# A nanobody against bacterial ferredoxin

A proline, flanked by a cysteine and a valine in a surface loop, sat at the centre of this site on a bacterial ferredoxin. A second cysteine-bearing loop and neighbouring helices completed the surface facing the nanobody.

Target sequence: MADKTKRLPDNVAGKYYVDEGCIGCNLCVNTAPTVFAMNADEKAYVKKQPEPGELQDVQAALESCPVSAIGDDGT

Starting nanobody: QLQLVESGGGLVQAGGSLRLSCTASGSSFIMGWFRQGPGKEREFVAVIHFDIGFIYYVDSVKGRFTISRDNAKNTLYLQMNSLKSEDTAVYYCAARVEGHHHHEEYWGKGTRVTVSS

Backbone model:
Amino acid sequence: MADKTKRLPDNVAGKYYVDEGCIGCNLCVNTAPTVFAMNADEKAYVKKQPEPGELQDVQAALESCPVSAIGDDGT
Amino acid sequence: QLQLVESGGGLVQAGGSLRLSCTASGSSFIMGWFRQGPGKEREFVAVIHFDIGFIYYVDSVKGRFTISRDNAKNTLYLQMNSLKSEDTAVYYCAARVEGHHHHEEYWGKGTRVTVSS
């Protein structure tokens, strides 16, 4: 489970975030490209909190993250 | 509750090979290997996501390690070739099972790999 106390600083504030455990595999960006992006350190981050129509892709990204670095308890 | 049992660890000389196995008591959609070297934090090694066929390795093992699974036996493998002393660690199998809100993570007890120079 992701740790909101270790969330990456690039995340836009909100429910969803990526924590420091991200390994840079790009899976979440490929799964939900309107919500996730890669930063200069090759870590994923939430560039925009999802709209209702984006939630299915965000949930798939959260569930598929191999190191469980995506959380939904940010707020 | 999913049980994971690793085997195949041992002492091997640098440049050698080992094959680790992890037998699971049930199905999971993601399995992977992590390792903890002496005095270090546990680190990611490799993962396979069975539903989408996604495989990913940490950079330090790319080209040397291969993750695979025998679905009929619920057994995950890690083929480790061209071993280096820095590969010395306890290797843990991990699996994630579908849950309602959050996936449940399960871990094995680990198998020790020692690479001698």
């Amino acid at each position: 489970m992701a740790d909101k106390t270790k969330r990456l600083p690039d995340n836009v504030a909100g429910k969803y975030y990526v924590d420091e455990g991200c390994i840079g595999c790009n899976l979440c960006v490929n799964t939900a490209p309107t919500v996730f992006a890669m930063n200069a350190d090759e870590k994923a981050y939430v560039k925009k909190q999802p709209e209702p129509g984006e939630l299915q892709d965000v949930q798939a990204a959260l569930e598929s993250c191999p190191v469980s670095a995506i959380g939904d308890d940010g707020t | 509750q999913l049980q994971l049992v690793e085997s195949g660890g041992g002492l091997v000389q640098a440049g050698g090979s080992l094959r680790l196995s992890c037998t699971a008591s049930g199905s999971s959609f993601i399995m992977g290997w992590f390792r903890q070297g002496p005095g270090k934090e546990r680190e990611f090694v490799a993962v396979i996501h069975f539903d989408i066929g996604f495989i990913y390795y940490v950079d330090s093992v790319k080209g040397r390690f291969t993750i695979s699974r025998d679905n009929a036996k619920n057994t995950l493998y890690l083929q480790m070739n061209s071993l280096k002393s820095e590969d010395t660690a306890v290797y843990y199998c991990a699996a994630r099972v579908e849950g309602h809100h959050h996936h449940e993570e399960y871990w094995g007890k680990g198998t020790r790999v020692t690479v001698s120079s």

All structures and outcomes here reflect computational prediction rather than laboratory measurement. Residues are numbered sequentially along each chain, not by an antibody scheme. Each step made substitutions in the parent, the best nanobody up to that point.

## The helix at target E63 and S64

H103A, in CDR3, came out ahead in the prediction and was carried forward. The histidine had rested against target E63, whereas alanine made no lasting contact, and binder E105 lost its hydrogen bond to target S68. These losses did not explain the gain.

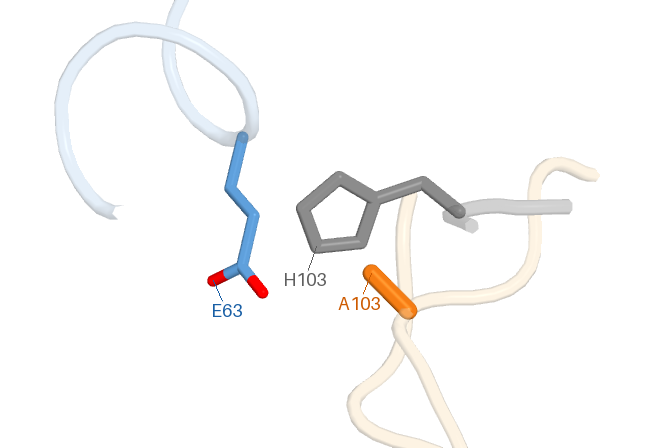
H103A beside target E63, with the old side chain gray, the new one orange and the target blue. Each close-up shows one of several predicted models, with close polar atoms joined by dashes; the text follows the consensus of the predictions, so the two can differ.

I30N, in CDR1, weakened predicted binding. Isoleucine had only grazed target S64, and asparagine just brushed E63 and S64. Although hydrogen bonds appeared elsewhere, a small polar side chain seemed a poor fit here.

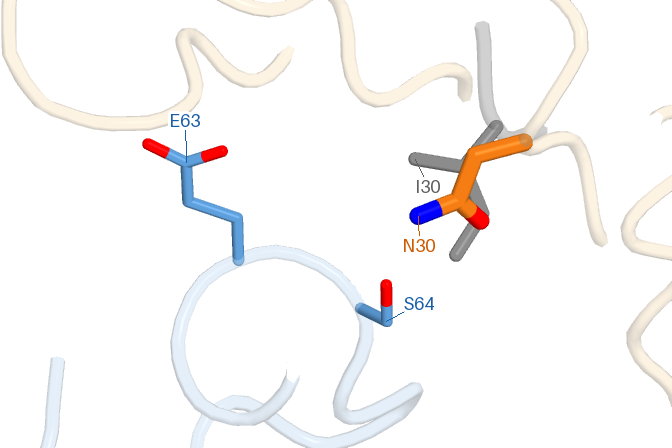
I30N near target E63 and S64.

## The cysteine-bearing loops

Y56K fell far behind in the prediction. The tyrosine had lain across target I23 and C25, and with lysine the nanobody could not be placed reliably. A flexible, charged chain probably could not replace a ring on this nonpolar patch.

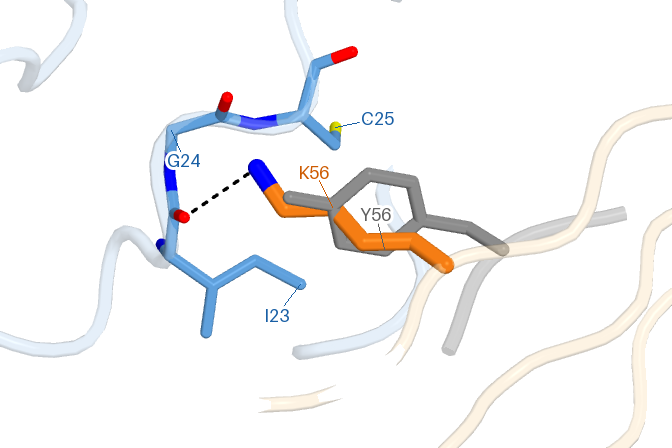
Y56K with target I23, G24 and C25.

F54M/Y56I/R96N was predicted to be very harmful, leaving no dependable binding pose. In the parent, the two rings had covered target I23, C25 and L27, while binder R96 hydrogen-bonded to target S68 and the backbone of E63, C65 and P66. With both regions altered, no single substitution could be blamed.

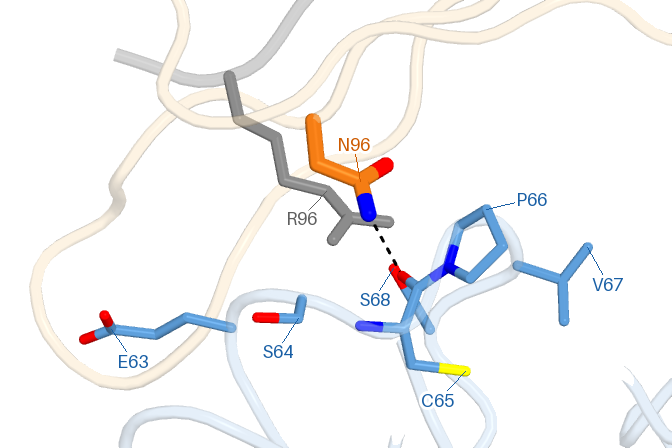
R96N facing target residues E63 through S68.

D51T/G53D/R96K strengthened predicted binding and became the parent. Binder positions 51 and 53 had no stable contact before or after. Lysine kept arginine's hydrogen bonds except the one to target P66, its ammonium group being a suitable donor for backbone carbonyls. Elsewhere, binder F29 settled against target E63, and binder H101 gained hydrogen bonds to target Q59 and D72. This step alone could not divide the credit.

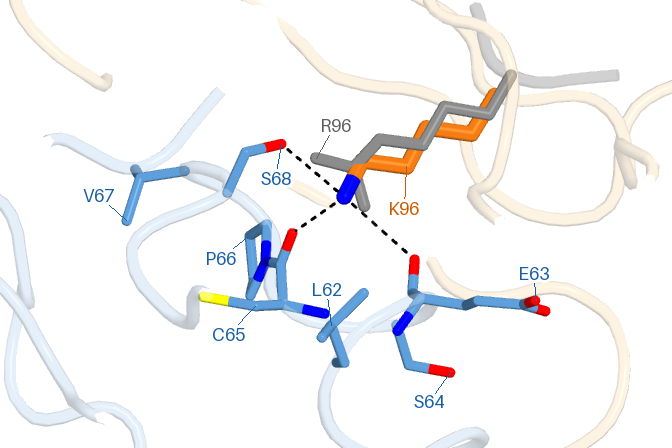
R96K alongside target residues L62 through S68.

With F29Y/Y56E, predicted binding was much weaker, and no reliable pose remained. Binder F29 had met target E63, and binder Y56 had covered target I23 and C25. Given Y56K, trading the ring at 56 for a charge was the likelier cause.

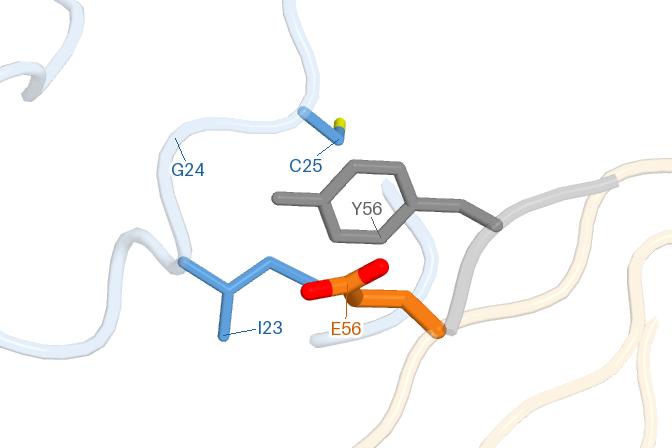
Y56E with target I23, G24 and C25.

## CDR2 and the adjoining framework

V47L came out far behind in the prediction. Both side chains touched target P66, but with leucine, binder F44 lost target V67 and binder F54 lost target C25. New contacts by binder F29 and H49 did not compensate. The longer side chain may have pushed its neighbours out of place.

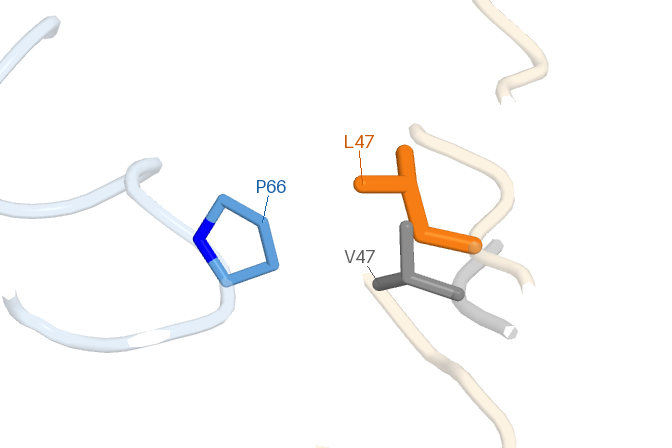
V47L against target P66.

D53G, which reversed an earlier substitution, was predicted to be harmless, and the parent kept D53. Neither residue held a target contact, and packing shifted only around binder H49 and I52. The earlier gain therefore probably owed more to D51T or R96K.

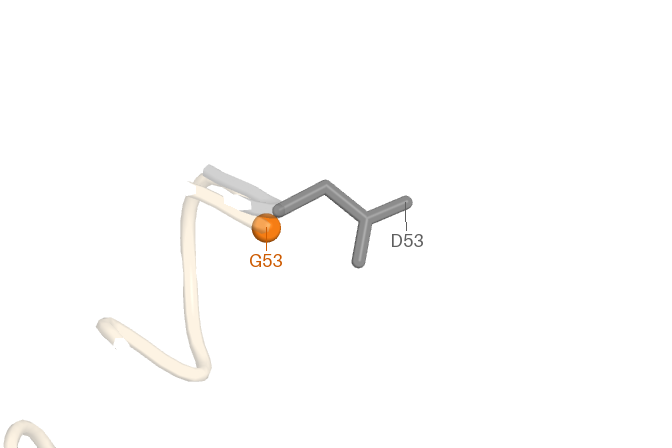
D53G, with no target residue close enough to draw.

H49M/I52T/K96W made predicted binding far weaker, and the complex could not be modelled with confidence. Binder H49 had hydrogen-bonded to target S64, and binder I52 had leaned on target L27. Methionine was unlikely to reproduce that bond, threonine offered less nonpolar surface, and tryptophan was perhaps too bulky for lysine's place along the target backbone. Any of these might have mattered.

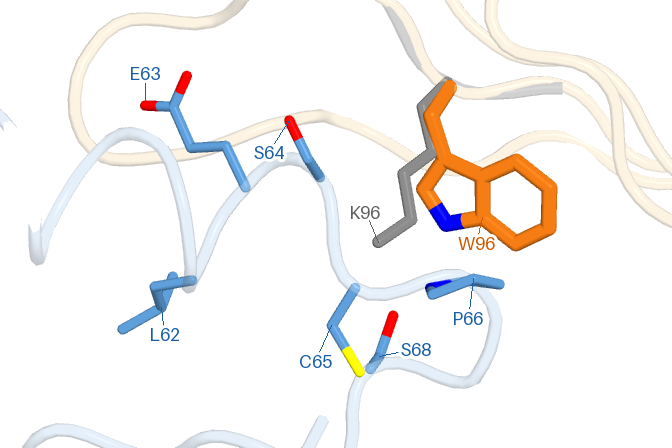
K96W, with the variant laid onto the parent's pose, near target E63, C65, P66 and S68.

H49D/E105Q was strongly harmful in the prediction. Glutamine preserved the hydrogen bond to target S68, which the parent had regained by then. Aspartate lost the bond to target S64 and only skimmed it, and binder I52 left target L27. That pointed towards H49D without isolating it.

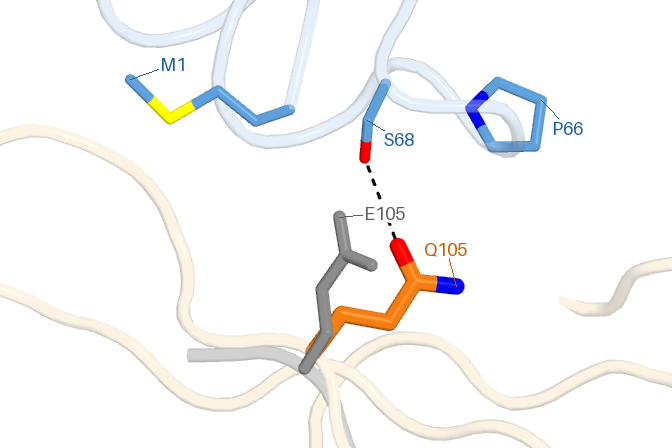
E105Q with target M1, P66 and S68.

## Around target P66 and L27

I30M/E98R came out ahead in the prediction, and both substitutions were kept. Where isoleucine had scarcely reached target S64, the longer, flexible methionine fitted against S64 and P66. Binder E98 had lacked a steady partner, while arginine formed a salt bridge with target E63. Either change offered a plausible explanation.

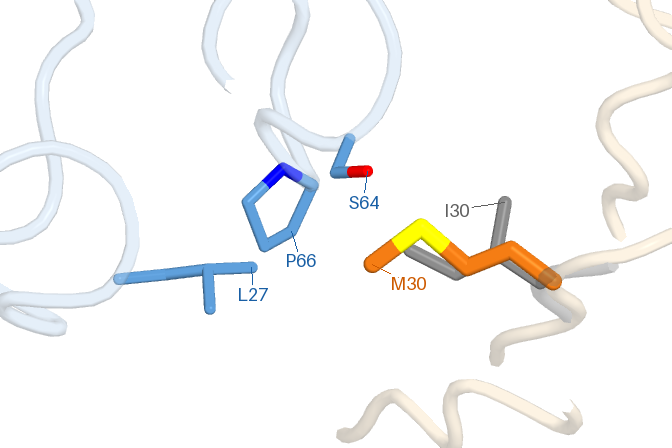
I30M among target L27, S64 and P66.

Predicted binding weakened sharply with M30Y/A103N, and no trustworthy pose emerged. The parent's methionine had lain on target S64 and P66, and its alanine had by then come to rest against target E63. Larger side chains may have crowded either spot.

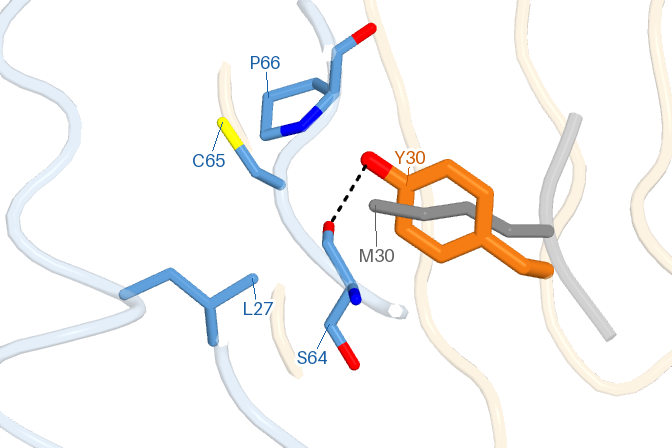
M30Y with target L27, S64, C65 and P66.

F54V was predicted to be harmful. Phenylalanine had spanned target C25 and L27, but valine hardly reached even L27. It was apparently too short to cover the patch, and added contact between binder H49 and target S64 did not make up the difference.

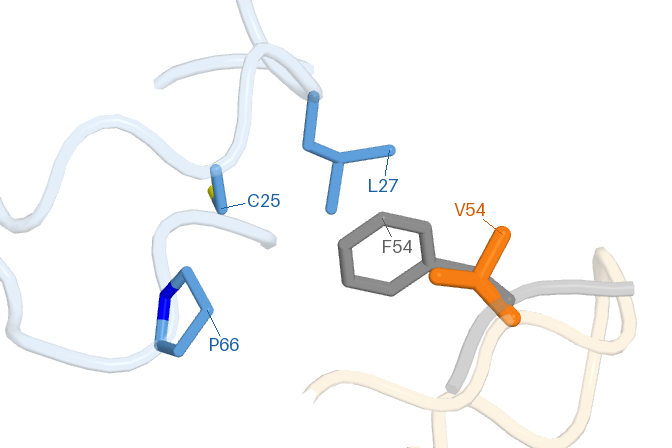
F54V beside target C25, L27 and P66.

## CDR3 and its neighbours

R98P/H100L finished about level with the parent in the prediction and was not adopted. Proline gave up the salt bridge to target E63, and binder position 100 had no persistent contact either way. The bridge thus looked dispensable, suggesting that M30 had supplied the earlier gain.

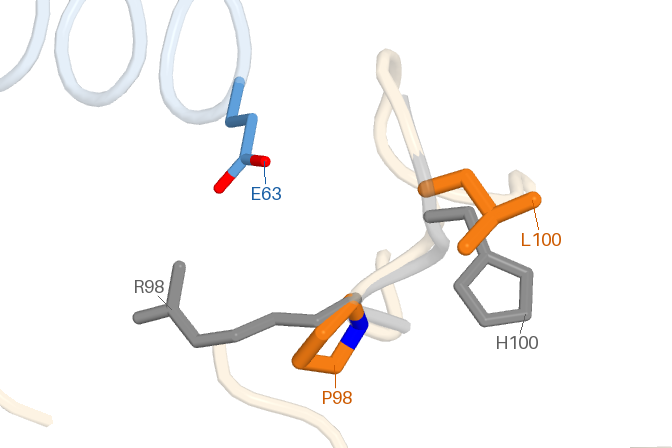
R98P/H100L near target E63.

F54Y/K96Q/E105L dropped far behind in the prediction. Tyrosine stayed on target L27 and exchanged packing on C25 for a hydrogen bond to its backbone. Glutamine retained only lysine's bond to the backbone of target C65, and leucine could not hydrogen-bond to target S68. The thinned polar network was a likely cause, though F54Y could have contributed.

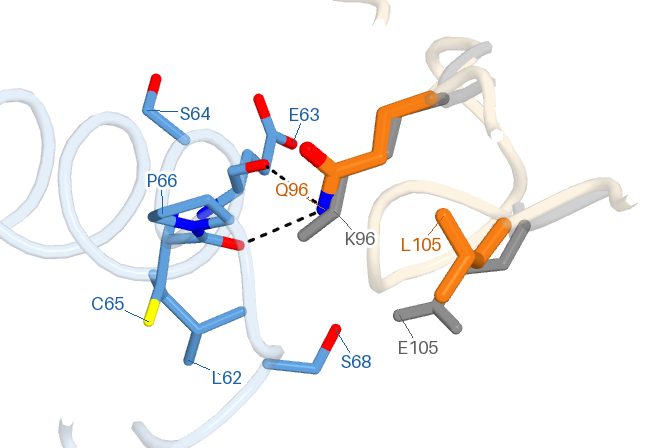
K96Q/E105L facing target E63, C65, P66 and S68.

I52Y/F54M/H102R gave weaker predicted binding. Binder positions 52 and 54 still met target L27, but methionine lost C25. Binder H102 had sat against target L62 and hydrogen-bonded to D72, whereas arginine merely brushed target M1 and Q59. Either loss could have accounted for the result.

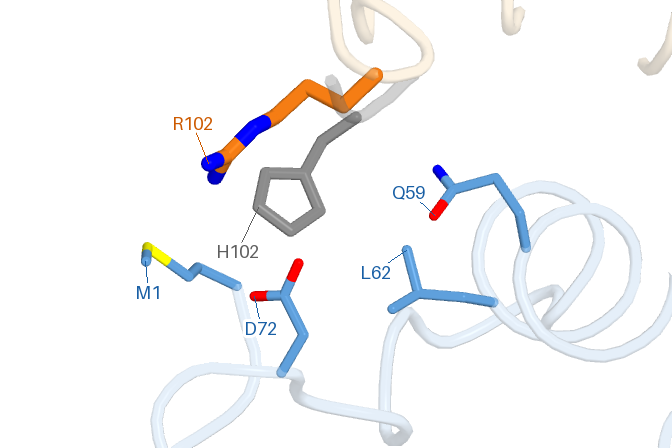
H102R with target M1, Q59, L62 and D72.

Y56V/K96E left predicted binding far weaker, with no credible pose. Valine probably could not cover target I23 and C25 as tyrosine had. Lysine had donated hydrogen bonds to target S68 and the backbone of E63 and C65, and glutamate would instead be expected to repel those carbonyl oxygens. Either substitution might have sufficed.

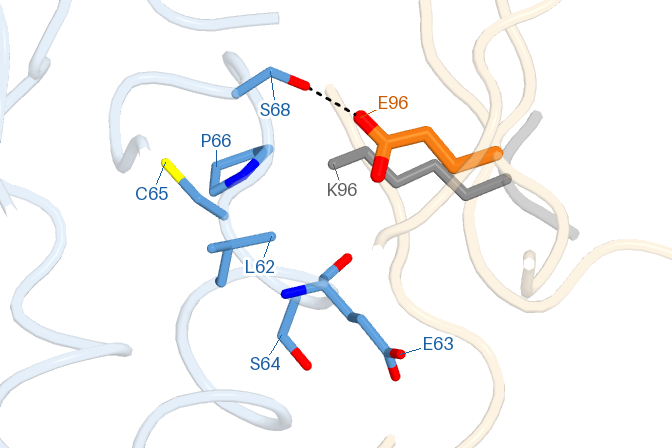
K96E facing target E63, C65, P66 and S68.

M30Y/H101L was predicted to be highly harmful. Tyrosine kept contact with target P66 and bonded to the backbone of C65, but no longer lay on S64. Leucine lost the histidine's hydrogen bonds to target Q59 and D72. Both variants containing Y30 fared badly, hinting at excess bulk, but each carried another substitution.

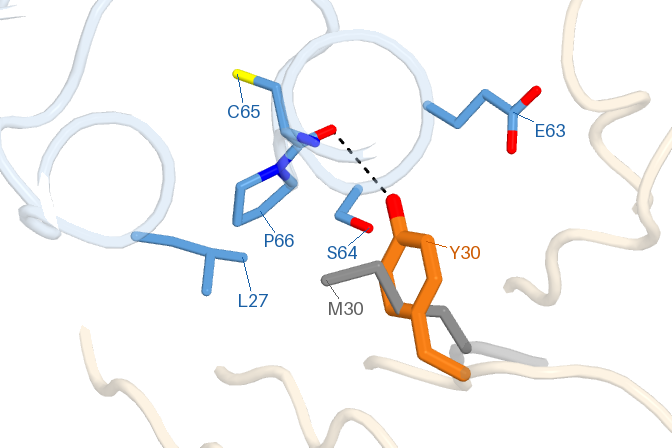
M30Y among target L27, S64, C65 and P66.

## The whole interface

The best nanobody overall carried I30M/D51T/G53D/R96K/E98R/H103A. It came out far ahead of the start in the prediction, with a confidently modelled interface.

Final nanobody: QLQLVESGGGLVQAGGSLRLSCTASGSSFMMGWFRQGPGKEREFVAVIHFTIDFIYYVDSVKGRFTISRDNAKNTLYLQMNSLKSEDTAVYYCAAKVRGHHHAEEYWGKGTRVTVSS

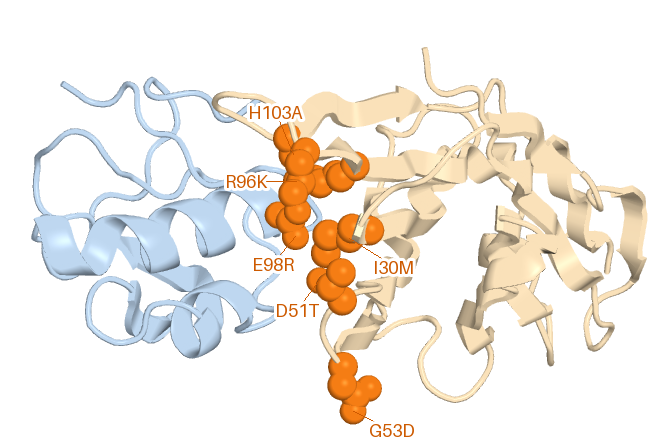
The final complex, with the target pale blue, the binder pale orange and side chains that differ from the start as orange spheres.

The predictions favored a binder that covered the target's nonpolar I23, C25 and L27 with aromatic rings, Y56 and F54, supported by I52. Around target P66 they favored nonpolar side chains of matching size: a compact valine at binder position 47 and a flexible methionine at 30, alongside F44.

At binder position 96, they favored a long, positively charged donor, lysine or arginine, for target S68 and the backbone carbonyls of E63 and C65. Binder H49, H101, H102 and E105 supplied further hydrogen bonds, though none was tested alone. Alanine was preferred to histidine at binder position 103, while 53, 98 and 100 appeared tolerant.

The clearest things to avoid were a charge at binder position 56, a short side chain at 54 and extra length at 47. Variants with tyrosine at 30 or without the positive charge at 96 also fell far behind in the prediction, always in combination with other substitutions.